# Side-chain preferences of a nanobody designed against a bacterial acyl carrier protein

The target is a bacterial acyl carrier protein with the sequence: MEKKEIESRIKKVVAHVLKLDEEEITQDANFIFDLGADSMQSMLLIAAFEEEFDIEMDVEKAQEVQTIGGAVDFIAEYL

The starting binder is a 125-residue nanobody (VHH) with the sequence: EVQLVESGGGVVQPGRSLRLSCAASGFTARLYGIHWVRQAPGKGLEWIGNIIIANILNYNPSLKSLVTISRDDSTNTLYLQMNSLRAEDTAIYYCARSRGIEDQYSTDIDGLGSWGKGTLVTVSS

In silico complex, binder last:
């Protein structure tokens, strides 16, 4: 799967879970500091990514991912 | 397609135990809130409890001592264990999924998405 498609799907998921406009989500955006995710929302995002891509991620490593671009690279390794 | 199928209902005597199953398909059950709800004849819906992410369990306080919810991730199946059954536990028992992953912390029955068709439990001597 191309990283452009992964990025597009990640932005849609993030916009839905955090109730943001997809157009406001940039690759360098930080989940916590730019997008406002709290610890509960971070767990919900991980679950939502697992469902979207049909993967089972290492939750501890996934929680270390800070940005949209980092999430694209992280998820790409499972695909 | 998202589907939930309850099974295990039937006629049981008062004081006995019964385990209901909820087979989930079309989604990964451990990622959603899955709820058990029942409806006694002529009554409204009564929320029993749920299991959500991280295996967090919540129960209706009035039923907490009588029920246990569990999930088997390898079979994508949920269970409702009911003990010391009484005539007032006669009801159709449903399992239902939270509308989305992001909604799973809500216990509001009106906010649930997909429902099973239910399984009838009759507690009668």
């Amino acid at each position: 799967m191309e990283k452009k498609e992964i990025e597009s799907r990640i932005k849609k998921v993030v916009a839905h879970v955090l109730k943001l406009d997809e157009e406001e989500i940039t690759q360098d955006a930080n989940f916590i500091f730019d997008l406002g995710a709290d610890s509960m929302q971070s767990m919900l995002l991980i679950a939502a990514f697992e469902e979207e891509f049909d993967i089972e991620m290492d939750v501890e490593k996934a929680q270390e991912v800070q940005t949209i671009g980092g999430a694209v690279d992280f998820i790409a390794e499972y695909l | 397609e998202v589907q939930l199928v309850e099974s295990g209902g039937g006629v049981v005597q008062p004081g006995r135990s019964l385990r209901l199953s909820c087979a989930a398909s079309g989604f990964t059950a451990r990622l959603y809130g899955i709820h058990w709800v029942r409806q006694a004849p002529g009554k409204g819906l009564e929320w029993i409890g749920n299991i959500i992410i991280a295996n967090i369990l919540n129960y209706n306080p009035s039923l907490k001592s009588l029920v246990t919810i569990s999930r088997d991730d390898s079979t994508n199946t949920l269970y409702l264990q009911m003990n010391s059954l009484r005539a007032e536990d006669t009801a159709i028992y449903y399992c239902a999924r939270s509308r989305g992953i992001e909604d799973q912390y809500s216990t509001d029955i009106d906010g649930l998405g997909s429902w099973g068709k239910g399984t009838l439990v009759t507690v009668s001597s």

Residues are numbered sequentially along each chain, without an antibody numbering scheme. All structures and effects on binding are computational predictions, plausible perhaps, but not measured.

The site on the target is mostly helical. M40, M43, L44, A47 and A48 form a hydrophobic patch, with H16 and V17 nearby, while E50, E51 and the loop of D54, I55 and E56 form an acidic edge. In the starting complex, the binder's CDR1 faces that edge, I53 of its CDR2 rests on target M43, and its CDR3 covers much of the patch and reaches target H16. Each trial makes one substitution in the best design so far, called the parent.

## CDR1 and the acidic edge

In the first trial, the L31I substitution is predicted to compromise affinity severely. Binder L31 lies against target A47, E50 and E51, whereas the isoleucine variant cannot be placed reliably on the target. The two side chains are equal in size, which suggests that branching next to the backbone fits poorly here.

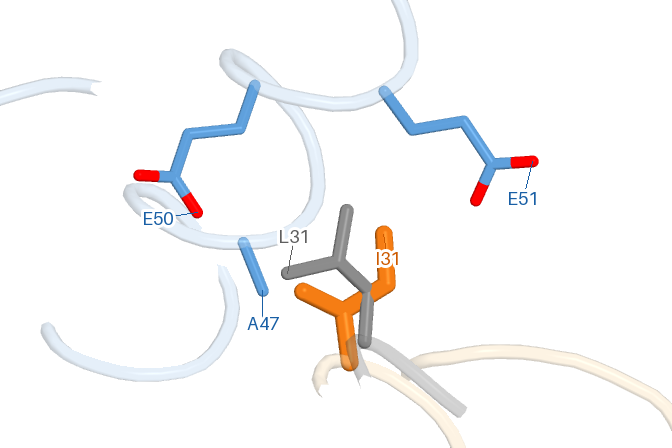
The L31I substitution, with the old side chain in gray, the new one in orange and target A47, E50 and E51 in blue. These views use one predicted model apiece and draw its polar contacts as dashes; the description keeps to bonds found in a majority of the models.

Predicted affinity for T28D is much lower than for the parent. Binder T28 makes a hydrogen bond to target E51, and with aspartate no dependable complex emerges. Repulsion between the new carboxylate and the acidic edge is a likely cause.

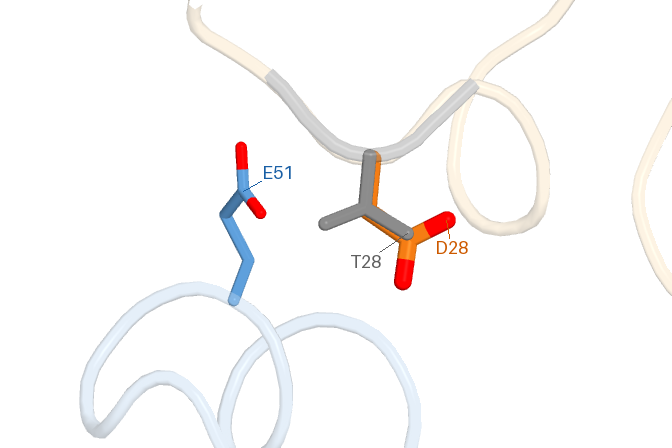
T28D beside target E51, with the variant laid onto the parent's pose.

## CDR3 on the helical surface

The computed effect of E102H is a large reduction in target engagement. Binder E102 forms a hydrogen bond with target H16 and lies against both H16 and V17. The variant's position is uncertain, but histidine removes the negative charge and may be unable to reproduce that bond.

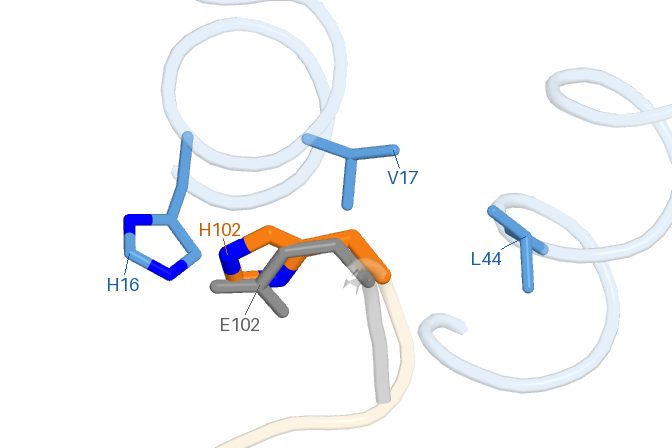
E102H laid onto the parent's pose, with target H16, V17 and L44.

For E102L, the prediction is greatly weakened binding, and the variant has no well-defined placement. Leucine could in principle pack against target V17, but its side chain cannot form a hydrogen bond with H16. Hydrophobic contact alone therefore seems insufficient at this position.

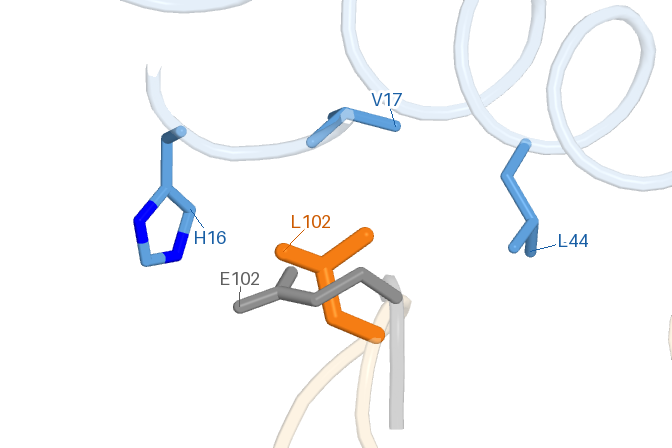
E102L with target H16, V17 and L44.

Next to the parent, the I101E variant is expected to bind far worse. Binder I101 covers target A47, A48 and E51. No trustworthy arrangement is found for glutamate, which would presumably bury a charge against the two alanines and close to another carboxylate.

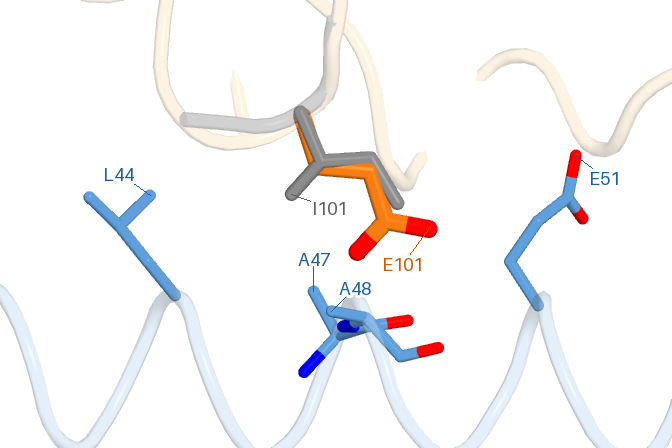
I101E laid onto the parent's pose, with target L44, A47, A48 and E51.

With Q104V, modelled binding deteriorates sharply. Binder Q104 leans on target L44, and the variant's contacts cannot be assigned. Although valine is more hydrophobic, it may be too short to reach that leucine, or its branching may disturb the loop.

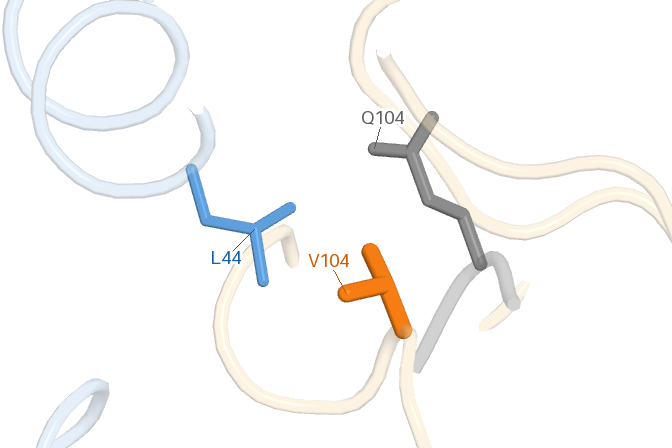
Q104V beside target L44.

## Polar contacts around the patch

The Y32F substitution is predicted to compromise affinity. Binder Y32 both lies against target E51 and forms a hydrogen bond with it. Phenylalanine lacks only the hydroxyl, yet leaves the complex poorly defined, so that bond probably matters. The starting design remains the parent.

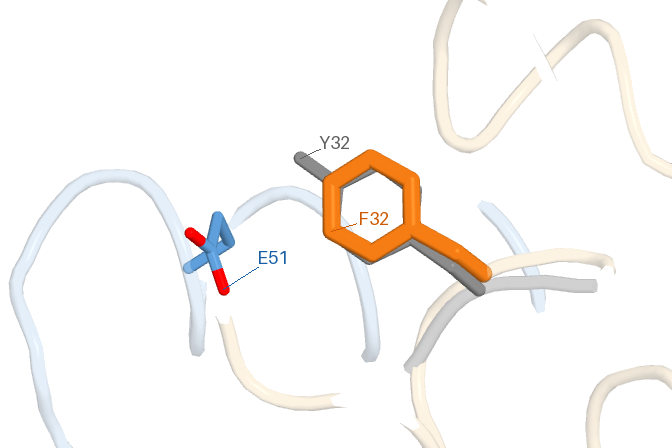
Y32F beside target E51.

Predicted affinity for T28R is improved. Where threonine offers a hydrogen bond to target E51, arginine forms salt bridges with target E51 and D54 and hydrogen bonds to the backbone of E50 and I55. Taken with the aspartate result, this suggests that the acidic edge favors a long, positively charged donor here. T28R is carried forward.

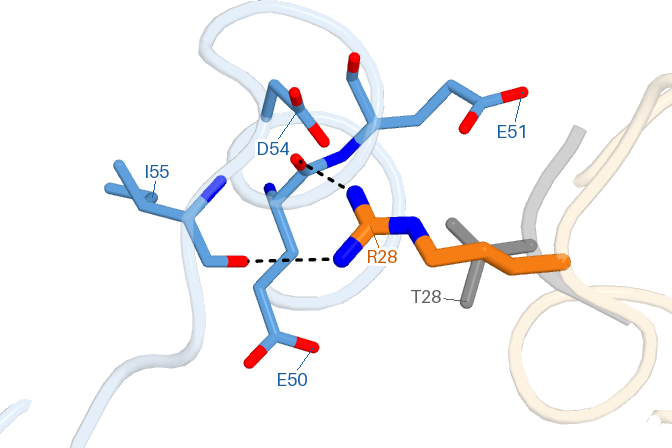
T28R with target E50, E51, D54 and I55.

E102D leaves computed target engagement comparable to that of the new parent. Aspartate keeps the hydrogen bond to target H16 and the contact with V17, gives up packing against H16, and gains a salt bridge with target K19. Unlike histidine and leucine, it preserves the carboxylate, which appears to count for more than length. The parent keeps E102.

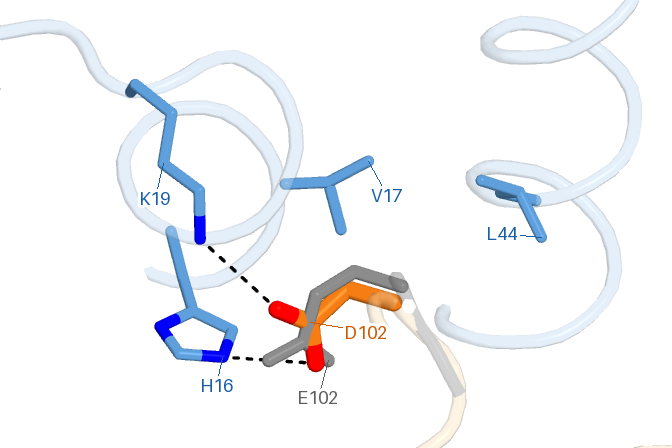
E102D with target H16, V17, K19 and L44.

## The hydrophobic patch and the neighboring acidic residues

For Y105W, the prediction is much weaker binding. Binder Y105 sits on target M40 and L44, while the tryptophan variant finds no convincing orientation. The larger rigid ring may be difficult to accommodate on this surface.

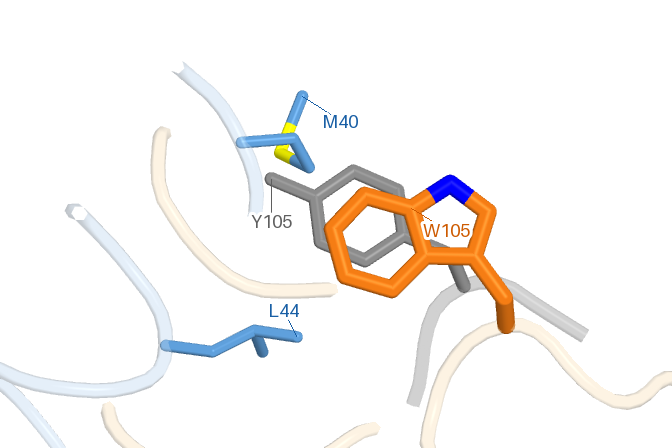
Y105W with target M40 and L44.

Compared with the parent, the Y105F variant is expected to bind worse. Phenylalanine still meets target M40 and L44, although binder E102 loses its contact with target V17. The tyrosine hydroxyl has no evident partner on the target, so the local contacts do not explain the decline.

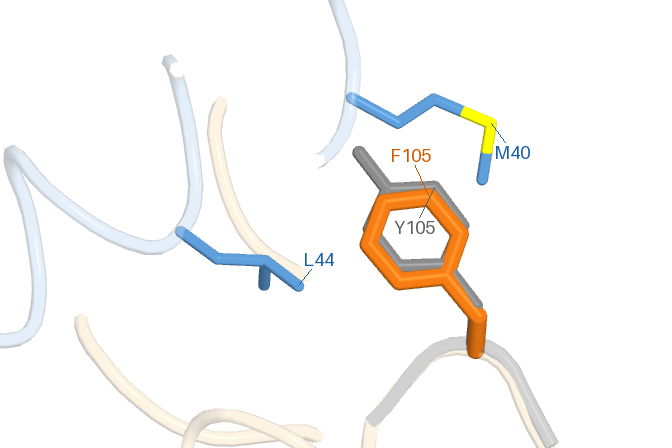
Y105F with target M40 and L44.

With I101M, modelled binding deteriorates greatly. The packing of isoleucine on target A47, A48 and E51 gives way to an uncertain complex. Since methionine is also nonpolar, the position seems to require isoleucine's compact, branched shape as well as its hydrophobicity.

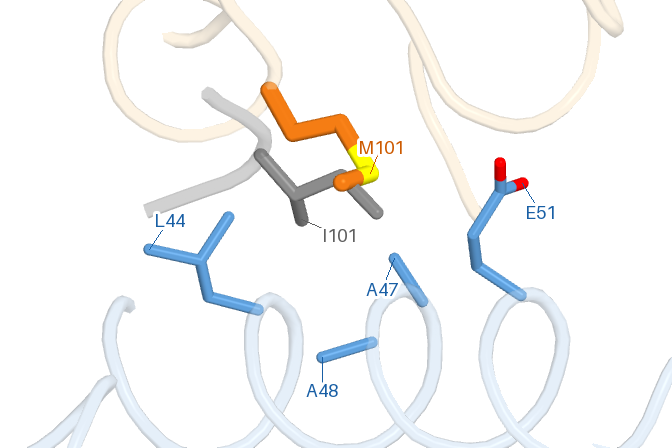
I101M with target L44, A47, A48 and E51.

The R30H substitution is predicted to lower affinity. Binder R30 forms a salt bridge with target E50 and rests against E56, whereas histidine only grazes E50. Being shorter and mostly uncharged at neutral pH, histidine is probably a poor partner for these carboxylates.

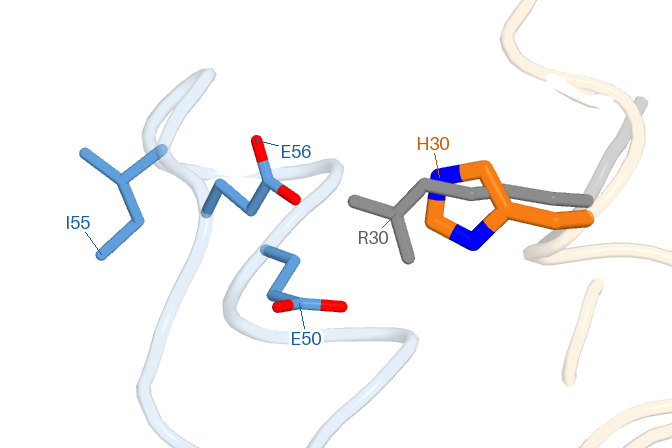
R30H with target E50, I55 and E56.

Predicted affinity for Y105M is greatly improved. Methionine keeps tyrosine's contact with target M40 but not that with L44. Elsewhere, binder R28 loses its salt bridge to target D54, and binder R30 its contact with target E56, so the contacts do not account for the gain. Given the tryptophan and phenylalanine results, one possibility is that a flexible chain settles against target M40 more easily than any of the rings. Y105M joins T28R in the parent.

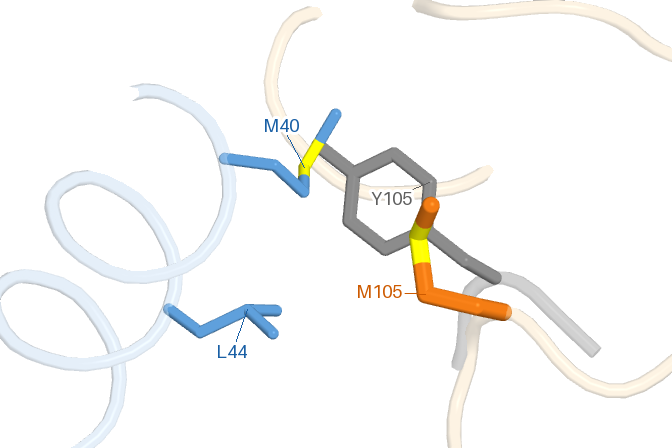
Y105M with target M40 and L44.

For R30K, the prediction is weakened binding. Lysine retains the positive charge, but its salt bridge is to target E56 instead of E50. Both replacements for this arginine thus lose the pairing with E50, which may depend on the reach and geometry of the guanidinium group.

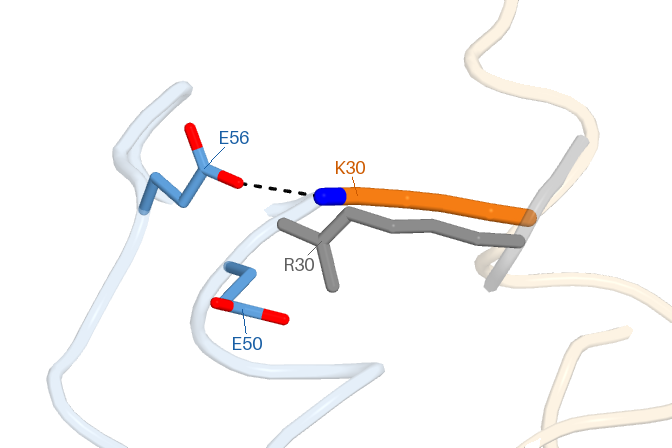
R30K with target E50 and E56.

## The helical face from target M40 to E51

Next to the parent, the I53V variant is expected to bind better. In this parent, binder I53 packs against target M40, M43 and L44, whereas valine only brushes these residues and A47. Binder R28 regains its salt bridge to target D54 while losing its packing on E50, and binder R30 again meets target E56. The smaller side chain may let CDR1 seat more favorably on the acidic edge. I53V is carried forward.

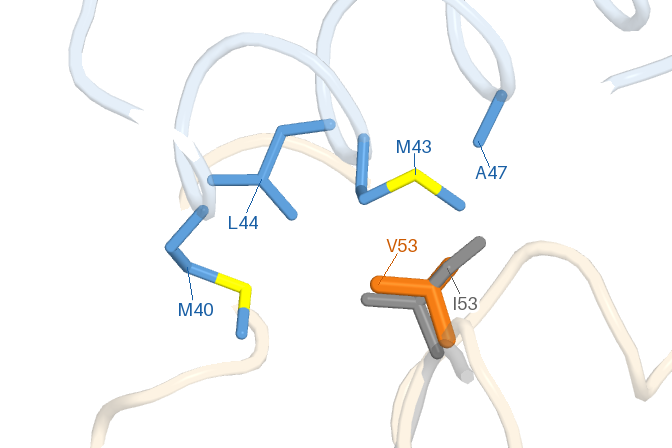
I53V with target M40, M43, L44 and A47.

With L31V, modelled binding falls steeply. Valine keeps leucine's contacts with target A47 and E51 but no longer reaches E50. Binder R28 also trades its hydrogen bond to the backbone of target E50 for one to that of D54, and comes to lie against target I55. As with isoleucine, a side chain branched at the beta carbon seems unable to fill leucine's place.

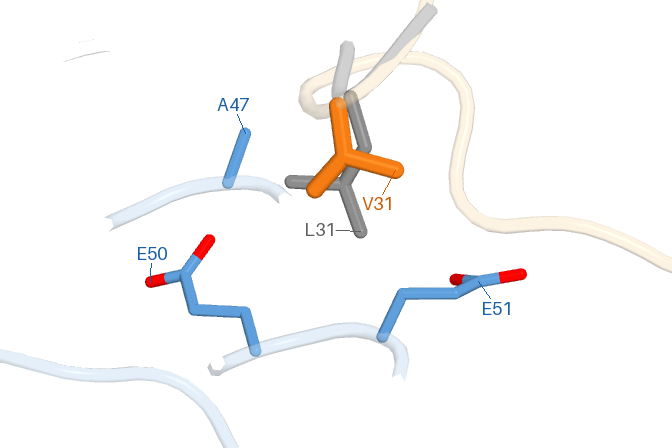
L31V with target A47, E50 and E51.

The Y32R substitution is predicted to compromise affinity heavily. A salt bridge with target E51 replaces tyrosine's hydrogen bond and packing, while binder I101 gains contact with target L44 and binder R30 loses contact with target E56. Read alongside Y32F, this implies that ring and hydroxyl are needed together, and that complementary charge does not suffice.

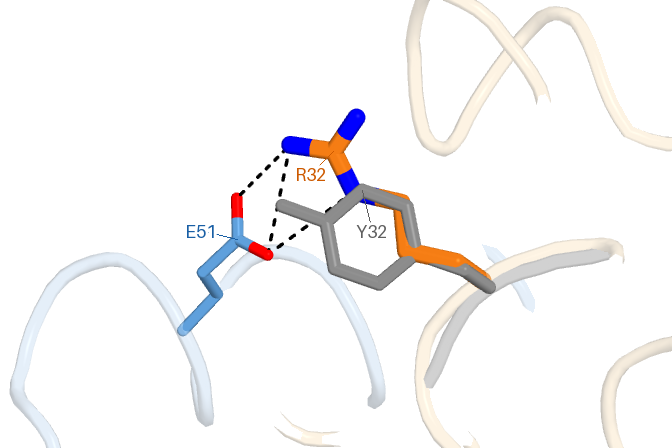
Y32R beside target E51.

Predicted affinity for I101Y is far below that of the parent. Isoleucine's fit over target A47, A48 and E51 has no reliable counterpart in the variant, perhaps because the ring is too bulky. Charged, flexible and aromatic replacements all fare poorly here, consistent with a closely fitted nonpolar contact.

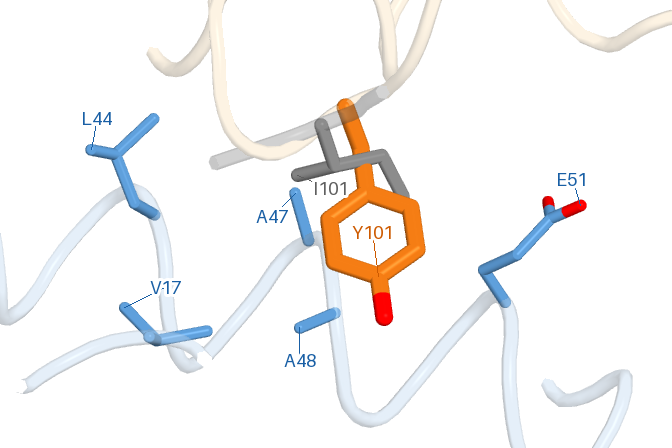
I101Y with target V17, L44, A47, A48 and E51.

## The interface as a whole

The best design in the series carries T28R, I53V and Y105M, and is predicted to bind far better than the starting nanobody.

Its sequence is: EVQLVESGGGVVQPGRSLRLSCAASGFRARLYGIHWVRQAPGKGLEWIGNIIVANILNYNPSLKSLVTISRDDSTNTLYLQMNSLRAEDTAIYYCARSRGIEDQMSTDIDGLGSWGKGTLVTVSS

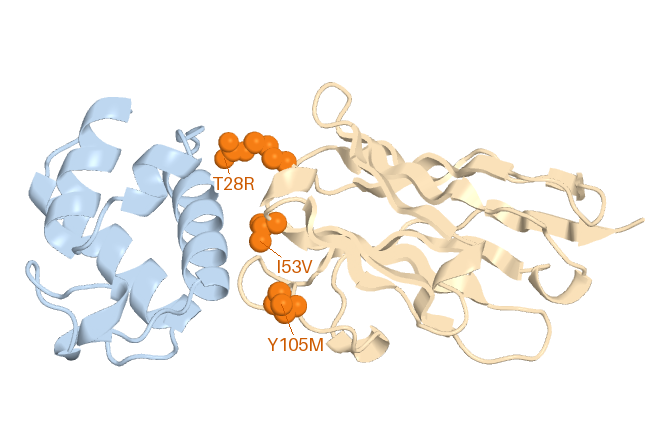
The whole final complex, with the target in pale blue, the binder in pale orange and the side chains changed by T28R, I53V and Y105M as orange spheres.

Along the target's acidic edge, the predictions favor arginine at binder position 28, reaching target D54 and the nearby backbone, and at position 30, pairing with target E50. Binder position 32 is best served by tyrosine against target E51, and position 102 by either acidic residue beside target H16. Over the hydrophobic patch, they favor binder L31 and I101 around target A47, binder Q104 on target L44, a flexible methionine at 105 against target M40, and the smaller valine at 53.

They disfavor negative charge at binder positions 28 and 101, histidine or lysine at 30, beta branching at 31 and 104, loss of the carboxylate at 102, and aromatic bulk at 101 and 105. Even conservative exchanges at 31, 32 and 101 are predicted to cost affinity, so this target appears to ask for particular shapes as much as for matching charge and hydrophobicity.